The binder, a nanobody, covered a largely hydrophobic surface of the YopX protein domain-containing protein from Ruthenibacterium lactatiformans, spanning a strand and nearby helices and loops. All structures and outcomes here came from a computational model and, though plausible, have not been checked by experiment.

Target sequence: MKKLWKFEWDSDYAFIGGIFKATDEQIKNAIGKTIYLGEAEGKHSEVYGVLEENDIVLVSDNPIAVKIIPEFGYNPLGYISDEDV

Starting nanobody: QVQLQESGGGLVQAGGSLRLSCAVSGSTSNIIMLDWYRQAPGKQRELVASLVDNIPAGYADSVKGRFTITRDNAKNTVYLQMNSLKPEDTAVYYCHAIAAGRGLLDGTDNYWGQGTQVTVSS

The two are predicted to dock like this:
């Protein structure tokens, strides 16, 4: 069952975050992984880090809310670094 | 810790319009979602419109194109503009807020207003 989640990295420079959909298992599997956003904050600046529990907050587990609310901003699960590197 | 107060309900003829207001007060810094629900006699309470982080997020199919959720951050007030009203929209409308929990598995805190009656006559 997908739920609605908020991702936020606290940055003094810029707003980095998003509203996205994922299952609890997908969230648990992503915690502790490196997220690579690339040059999200500008050219010659690389944004990456380990996804921690405090970077993610549950917004809603209501199936109707999950259905009607679109994703916005970054879904960090799509930026997990390839472990072959 | 969050208080919600609805207003603006009343009697209106079919085809008319109303604007509901929800004043939000108390510990509001961790509110992440503001919703309108409605409950018609003999029916379950249903989600009507949602606002996530000040972005209009979604609408139930039955109200899409007719209802608009907005927020005035300066007044800490959420609105539901209801146009082209139908007798089927007759219900008690409730403001609802979700506050973020402290961790992944802590869940969320939910707050409800008292409701405001909307009656649409044919």
């Amino acid at each position: 069952m997908k739920k609605l989640w908020k991702f936020e990295w606290d940055s003094d420079y810029a707003f980095i975050g998003g509203i996205f959909k994922a299952t609890d298992e997908q969230i648990k599997n992503a915690i502790g992984k490196t997220i690579y956003l690339g040059e999200a904050e500008g050219k010659h600046s690389e944004v990456y880090g380990v996804l921690e529990e405090n970077d993610i907050v549950l917004v809603s587990d209501n199936p109707i809310a999950v259905k009607i609310i679109p994703e916005f901003g970054y879904n960090p699960l799509g930026y997990i670094s390839d472990e072959d590197v | 810790q969050v208080q919600l107060q609805e207003s603006g309900g009343g009697l209106v003829q079919a085809g008319g319009s109303l604007r509901l207001s929800c004043a939000v007060s108390g510990s509001t810094s961790n509110i992440i979602m503001l919703d309108w629900y409605r409950q018609a006699p003999g029916k379950q309470r249903e989600l009507v419109a949602s606002l996530v982080d000040n972005i209009p997020a979604g609408y139930a199919d039955s109200v899409k194109g007719r209802f608009t959720i907005t927020r005035d951050n300066a007044k800490n007030t959420v609105y539901l503009q209801m146009n082209s009203l139908k007798p089927e929209d007759t219900a008690v409308y409730y403001c609802h807020a979700i506050a973020a929990g402290r961790g992944l598995l802590d869940g969320t805190d939910n707050y409800w207003g008292q409701g405001t009656q909307v009656t649409v006559s044919s």

Residues are numbered sequentially along each chain, without an antibody numbering scheme. All substitutions were in the binder.

## Variant 1

I32→Y/S50→V was predicted to bind much more weakly than the starting design. I32 in CDR1 had rested against target V59, and S50 in CDR2 against target I69. The variant could not be placed reliably. Either larger side chain may have crowded the interface.

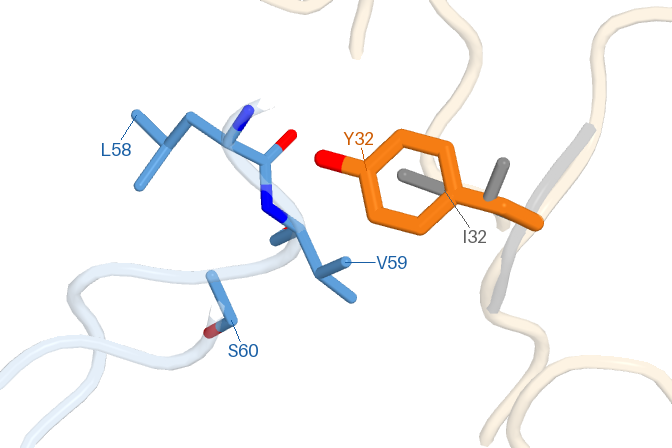
I32→Y overlaid on the earlier pose near target L58, V59 and S60, with the old side chain gray, the new one orange and target residues blue. Throughout, dashed lines are the polar contacts of just the one model drawn; the text goes by what most predictions agree on, which may be fewer bonds.

## Variant 2

S50→K/I98→E also came out far behind in the prediction. S50 had contacted target I69, while I98 in CDR3 had grazed target V59 and S60. No dependable pose emerged. Burying charges near hydrophobic residues was a plausible cost, though neither substitution was isolated.

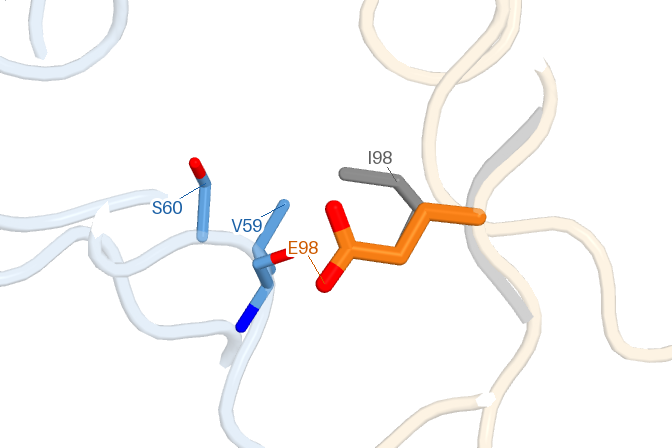
I98→E overlaid on the earlier pose, beside target V59 and S60.

## Variant 3

G58→R was expected to reduce affinity. This CDR2 glycine had only brushed target I68, and with arginine the binding geometry was uncertain. A long, positive side chain may have suited that hydrophobic edge poorly.

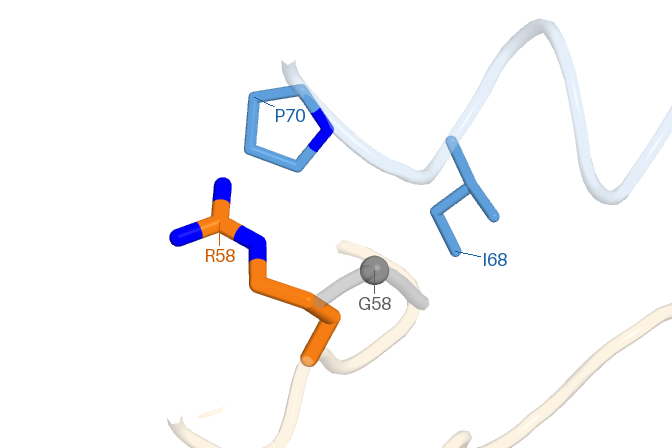
G58→R near target I68 and P70.

## Variant 4

With V52→L, the nanobody was predicted to bind more weakly. The CDR2 valine had lain against target I19 and I69. Leucine kept the hydrophobic character but yielded no trustworthy pose, suggesting limited room.

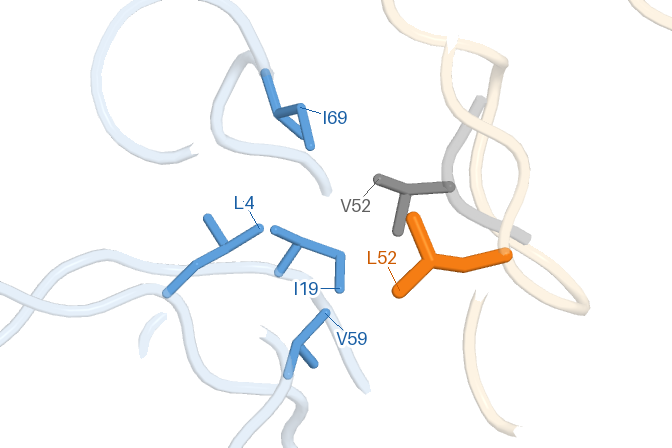
V52→L among target L4, I19, V59 and I69.

## Variant 5

I32→V left predicted affinity about unchanged. Valine still met target V59, so isoleucine's extra carbon seemed dispensable, although binder A57 lost contact with target I69. The starting design remained the best design so far.

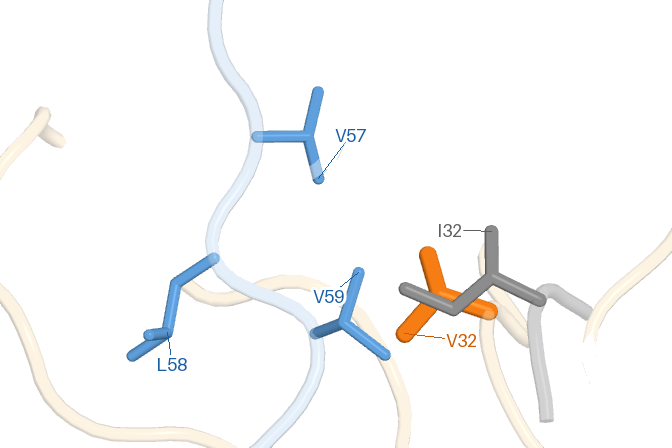
I32→V beside target V57, L58 and V59.

## Variant 6

G107→D came out behind in the prediction. The CDR3 glycine had made glancing contact with target L58, and the variant's placement was unclear. Aspartate may have restricted the loop or brought a charge too near the leucine.

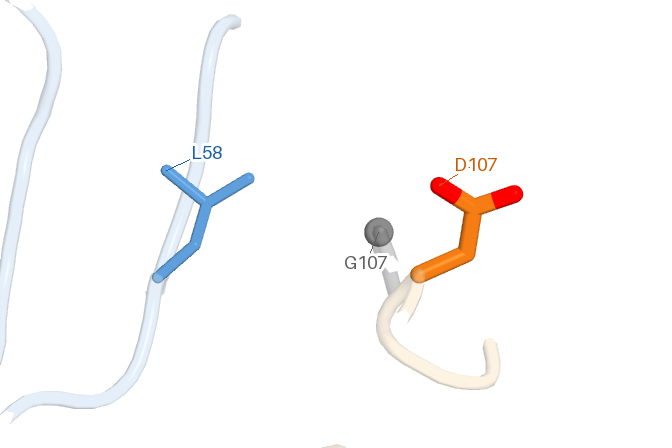
G107→D next to target L58.

## Variant 7

M33→T was expected to reduce affinity sharply. From CDR1, methionine had reached target V59, S60 and I69. No reliable complex was modelled with threonine, which was probably too short to span those residues.

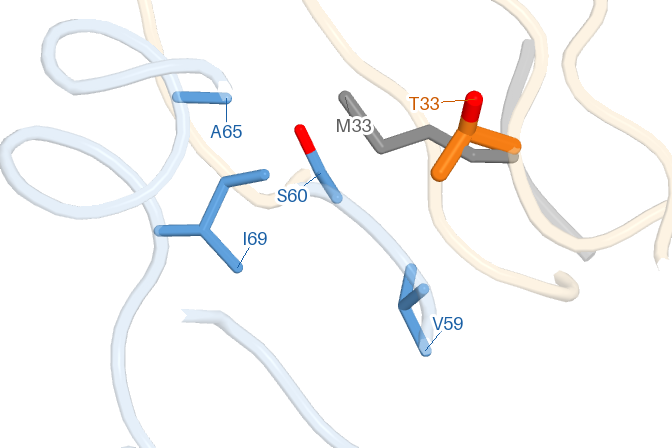
M33→T overlaid on the earlier pose, with target V59, S60, A65 and I69.

## Variant 8

The pair I32→R/T108→S was predicted to bind more weakly. I32 had contacted target V59, and T108 in CDR3 had contacted target L58. Both replacements were more polar, which may have cost hydrophobic packing, but the pose was too uncertain to tell.

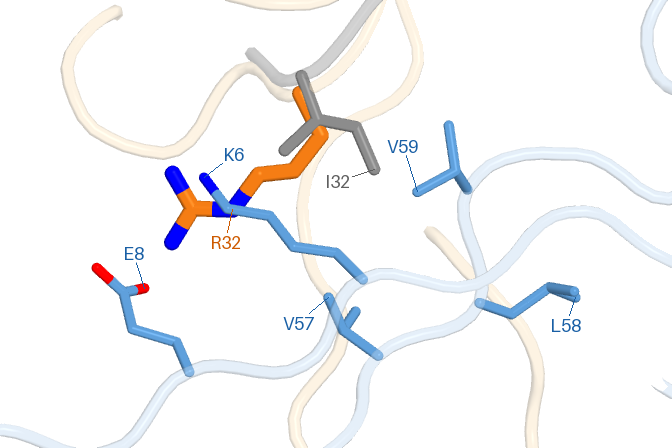
I32→R with target K6, E8, V57, L58 and V59.

## Variant 9

I98→S was predicted to bind more tightly. Isoleucine had scarcely met target V59 and S60, whereas serine hydrogen-bonded to the V59 backbone. A small hydroxyl group apparently suited this exposed stretch of strand. Binder L105 also gained contact with target D24, while binder L47 left target I64. This became the best design so far.

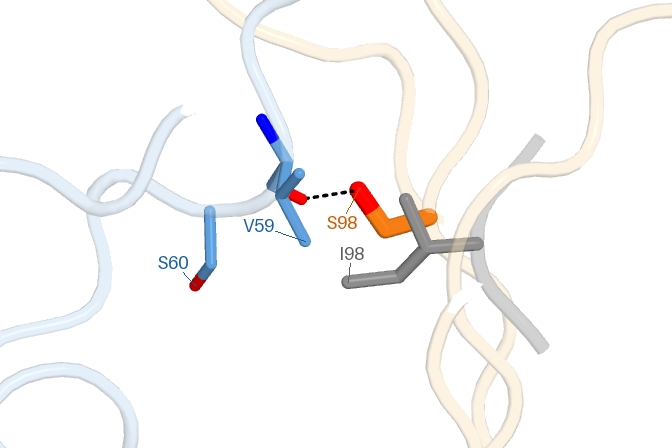
I98→S beside target V59 and S60.

## Variant 10

Added to that design, T108→N was expected to enhance affinity. Asparagine preserved threonine's packing against target L58 and added hydrogen bonds to the backbone of target L58 and V59. Its longer reach and amide group probably made this possible. It was carried forward with S98.

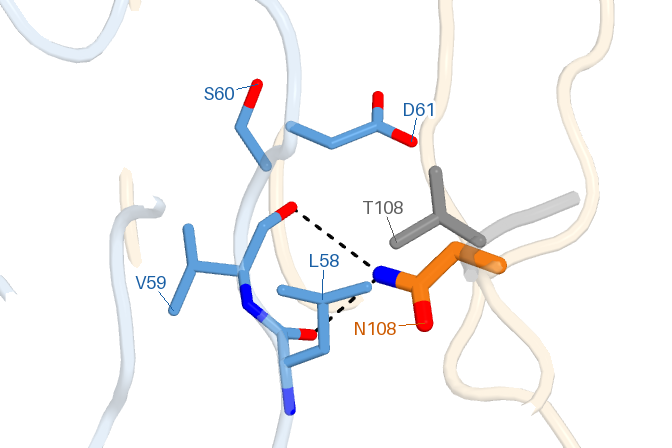
T108→N alongside target L58, V59, S60 and D61.

## Variant 11

D53→H fell behind the best design so far in the prediction. The CDR2 aspartate had formed a salt bridge with target K6. Histidine hydrogen-bonded to that lysine and leaned on it, but lacked the complementary charge, a likely cost. Binder I32 gained target V57, while binder V52 lost target I19.

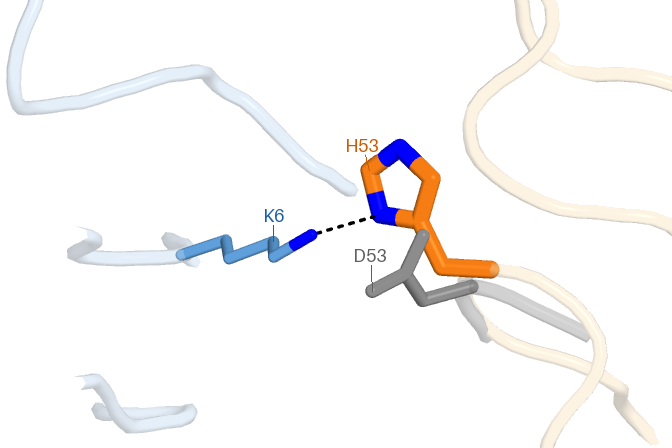
D53→H facing target K6.

## Variant 12

S98→G/N108→D was predicted to bind much more weakly. Neither new residue stayed in contact with the target, so their hydrogen bonds to the strand disappeared. Glycine has no hydroxyl, and aspartate's side chain cannot donate to a backbone carbonyl. Binder L105 also left target D24 and K28. New contacts from binder V52 to target I69, and binder I55 to target I19 and P70, evidently did not compensate.

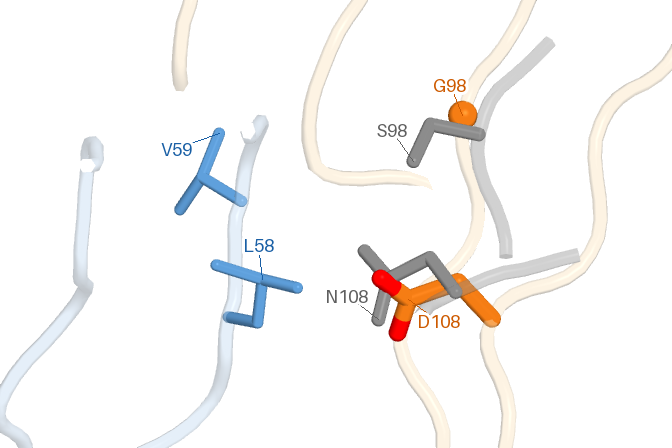
N108→D and S98→G near target L58 and V59.

## Variant 13

Y59→W/S98→Y came out far behind in the prediction. Binder Y59 in CDR2 had only skimmed target I68, while S98 had bonded to the backbone of target V59. The variant lacked a convincing pose. Tyrosine may have been too large for serine's place, though tryptophan could also have contributed.

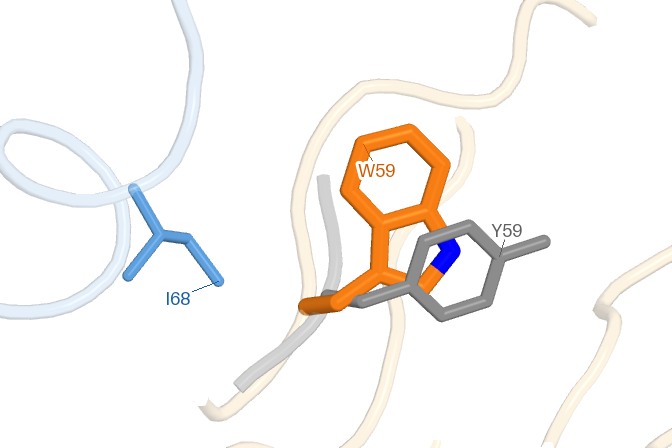
Y59→W overlaid on the earlier pose, near target I68.

## Variant 14

L105→P was expected to reduce affinity. The CDR3 leucine had lain on target D24 and K28 in a helix, but proline made no lasting contact. Binder S98 also lost its bond to target V59, suggesting that proline reshaped the loop. Binder V52 gained contact with target I69.

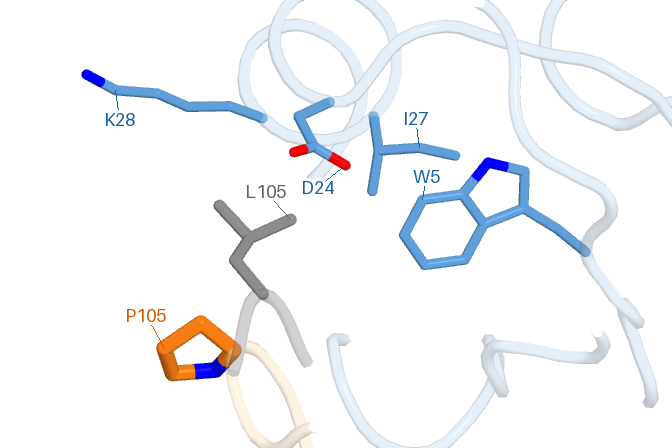
L105→P near target W5, D24, I27 and K28.

## Variant 15

Weaker binding was predicted for I32→L. Leucine kept the contact with target V59 and added V57, while binder M33 and V52 both gained target I69. These added contacts did not explain the outcome. Since valine had been tolerated, the position may have preferred a β-branched side chain.

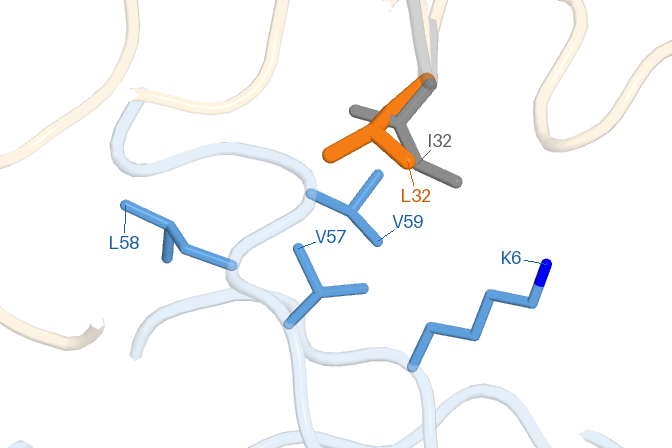
I32→L with target K6, V57, L58 and V59.

## Variant 16

L105→Y/N108→V came out about level in the prediction and was not kept. Tyrosine retained leucine's contacts with target D24 and K28 and extended to W5 and I27. Valine still touched target L58 but gave up asparagine's backbone hydrogen bonds, so a gain may have offset a loss. Binder L104 gained target V57 and lost I27.

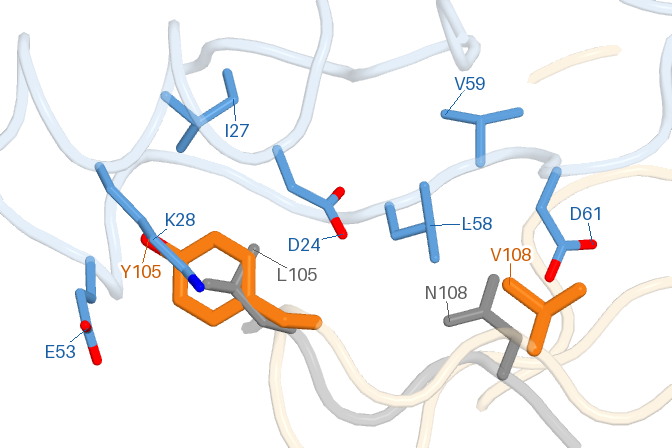
L105→Y and N108→V with target D24, I27, K28, E53, L58, V59 and D61.

## Variant 17

G58→S/S98→Y was predicted to bind far more weakly. G58 had lightly touched target I68 and I69, and S98 had bonded to the target V59 backbone. The model could not settle on a pose. Tyrosine at 98 was shared with variant 13, making it the likelier cause, though it was never tried alone.

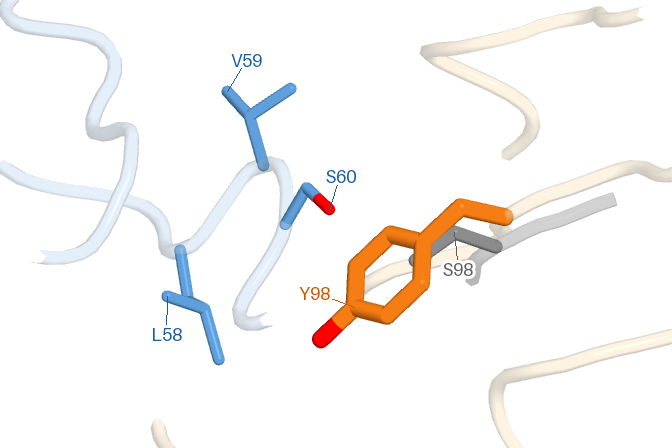
S98→Y beside target L58, V59 and S60.

## Variant 18

G58→D/N110→H was expected to enhance affinity greatly. Where glycine had grazed target I68 and I69, aspartate rested against target P70. In CDR3, N110 had made no stable contact, but histidine hydrogen-bonded to target D61 and lay against N62. Its ring can both donate to a carboxylate and pack, which probably suited this polar loop, although the credit could not be divided between the substitutions.

Elsewhere, binder I32, M33 and Y37 gained target V57, I69 and I64, respectively, while binder M33, L47 and V52 lost target S60, A65 and I19. Both substitutions were kept.

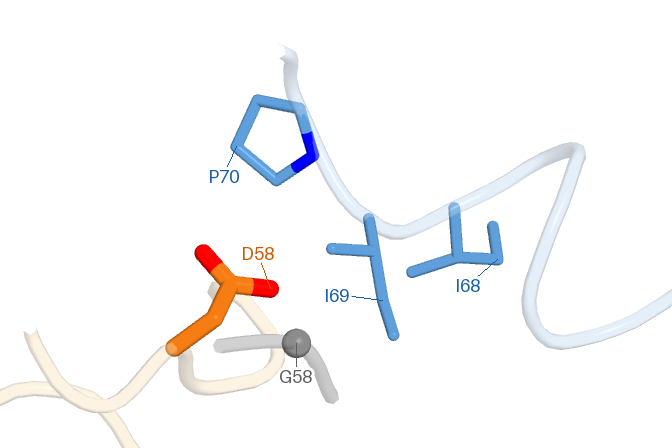
G58→D near target I68, I69 and P70.

## The final design

The best design overall carried G58→D/I98→S/T108→N/N110→H. It was predicted to bind much more tightly than the starting nanobody, with a confidently modelled interface.

Final sequence: QVQLQESGGGLVQAGGSLRLSCAVSGSTSNIIMLDWYRQAPGKQRELVASLVDNIPADYADSVKGRFTITRDNAKNTVYLQMNSLKPEDTAVYYCHASAAGRGLLDGNDHYWGQGTQVTVSS

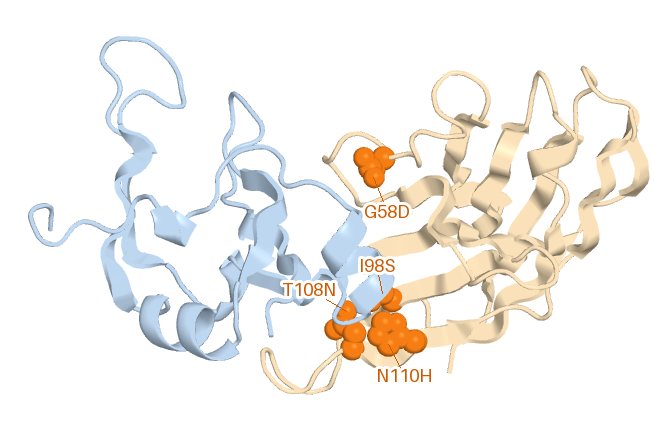
The final complex, with the target pale blue, the binder pale orange and the side chains changed from the start as orange spheres.

## What this target wants

The predictions favored hydrogen bonds to the target's backbone at L58 and V59, supplied by small, neutral, polar side chains: serine at binder 98 and asparagine at 108. Histidine at 110 extended this polar contact to target D61 and N62, and was favored together with aspartate at 58, beside target P70.

Around these, the model preferred closely fitted hydrophobic residues: isoleucine or valine at binder 32 against target V59, methionine at 33 reaching target V59 and I69, and valine over leucine at 52. Binder L104 and L105 covered the target helix around I27, and tyrosine at 105 was tolerated alongside valine at 108. Aspartate was preferred to histidine at 53, near target K6, although in the final model that contact ran through a backbone hydrogen bond. Binder Y37, L47 and I55 also carried the interface, against target N62, I68 and F72 respectively, but were never varied.

The predictions argued against threonine at 33, leucine at 32, arginine at 58, proline at 105 and aspartate at 107. With less certainty, because they were tried only in pairs, they also disfavored bulky or charged side chains at 32, 50 and 98, and giving up the hydrogen bond donors at 98 and 108 together.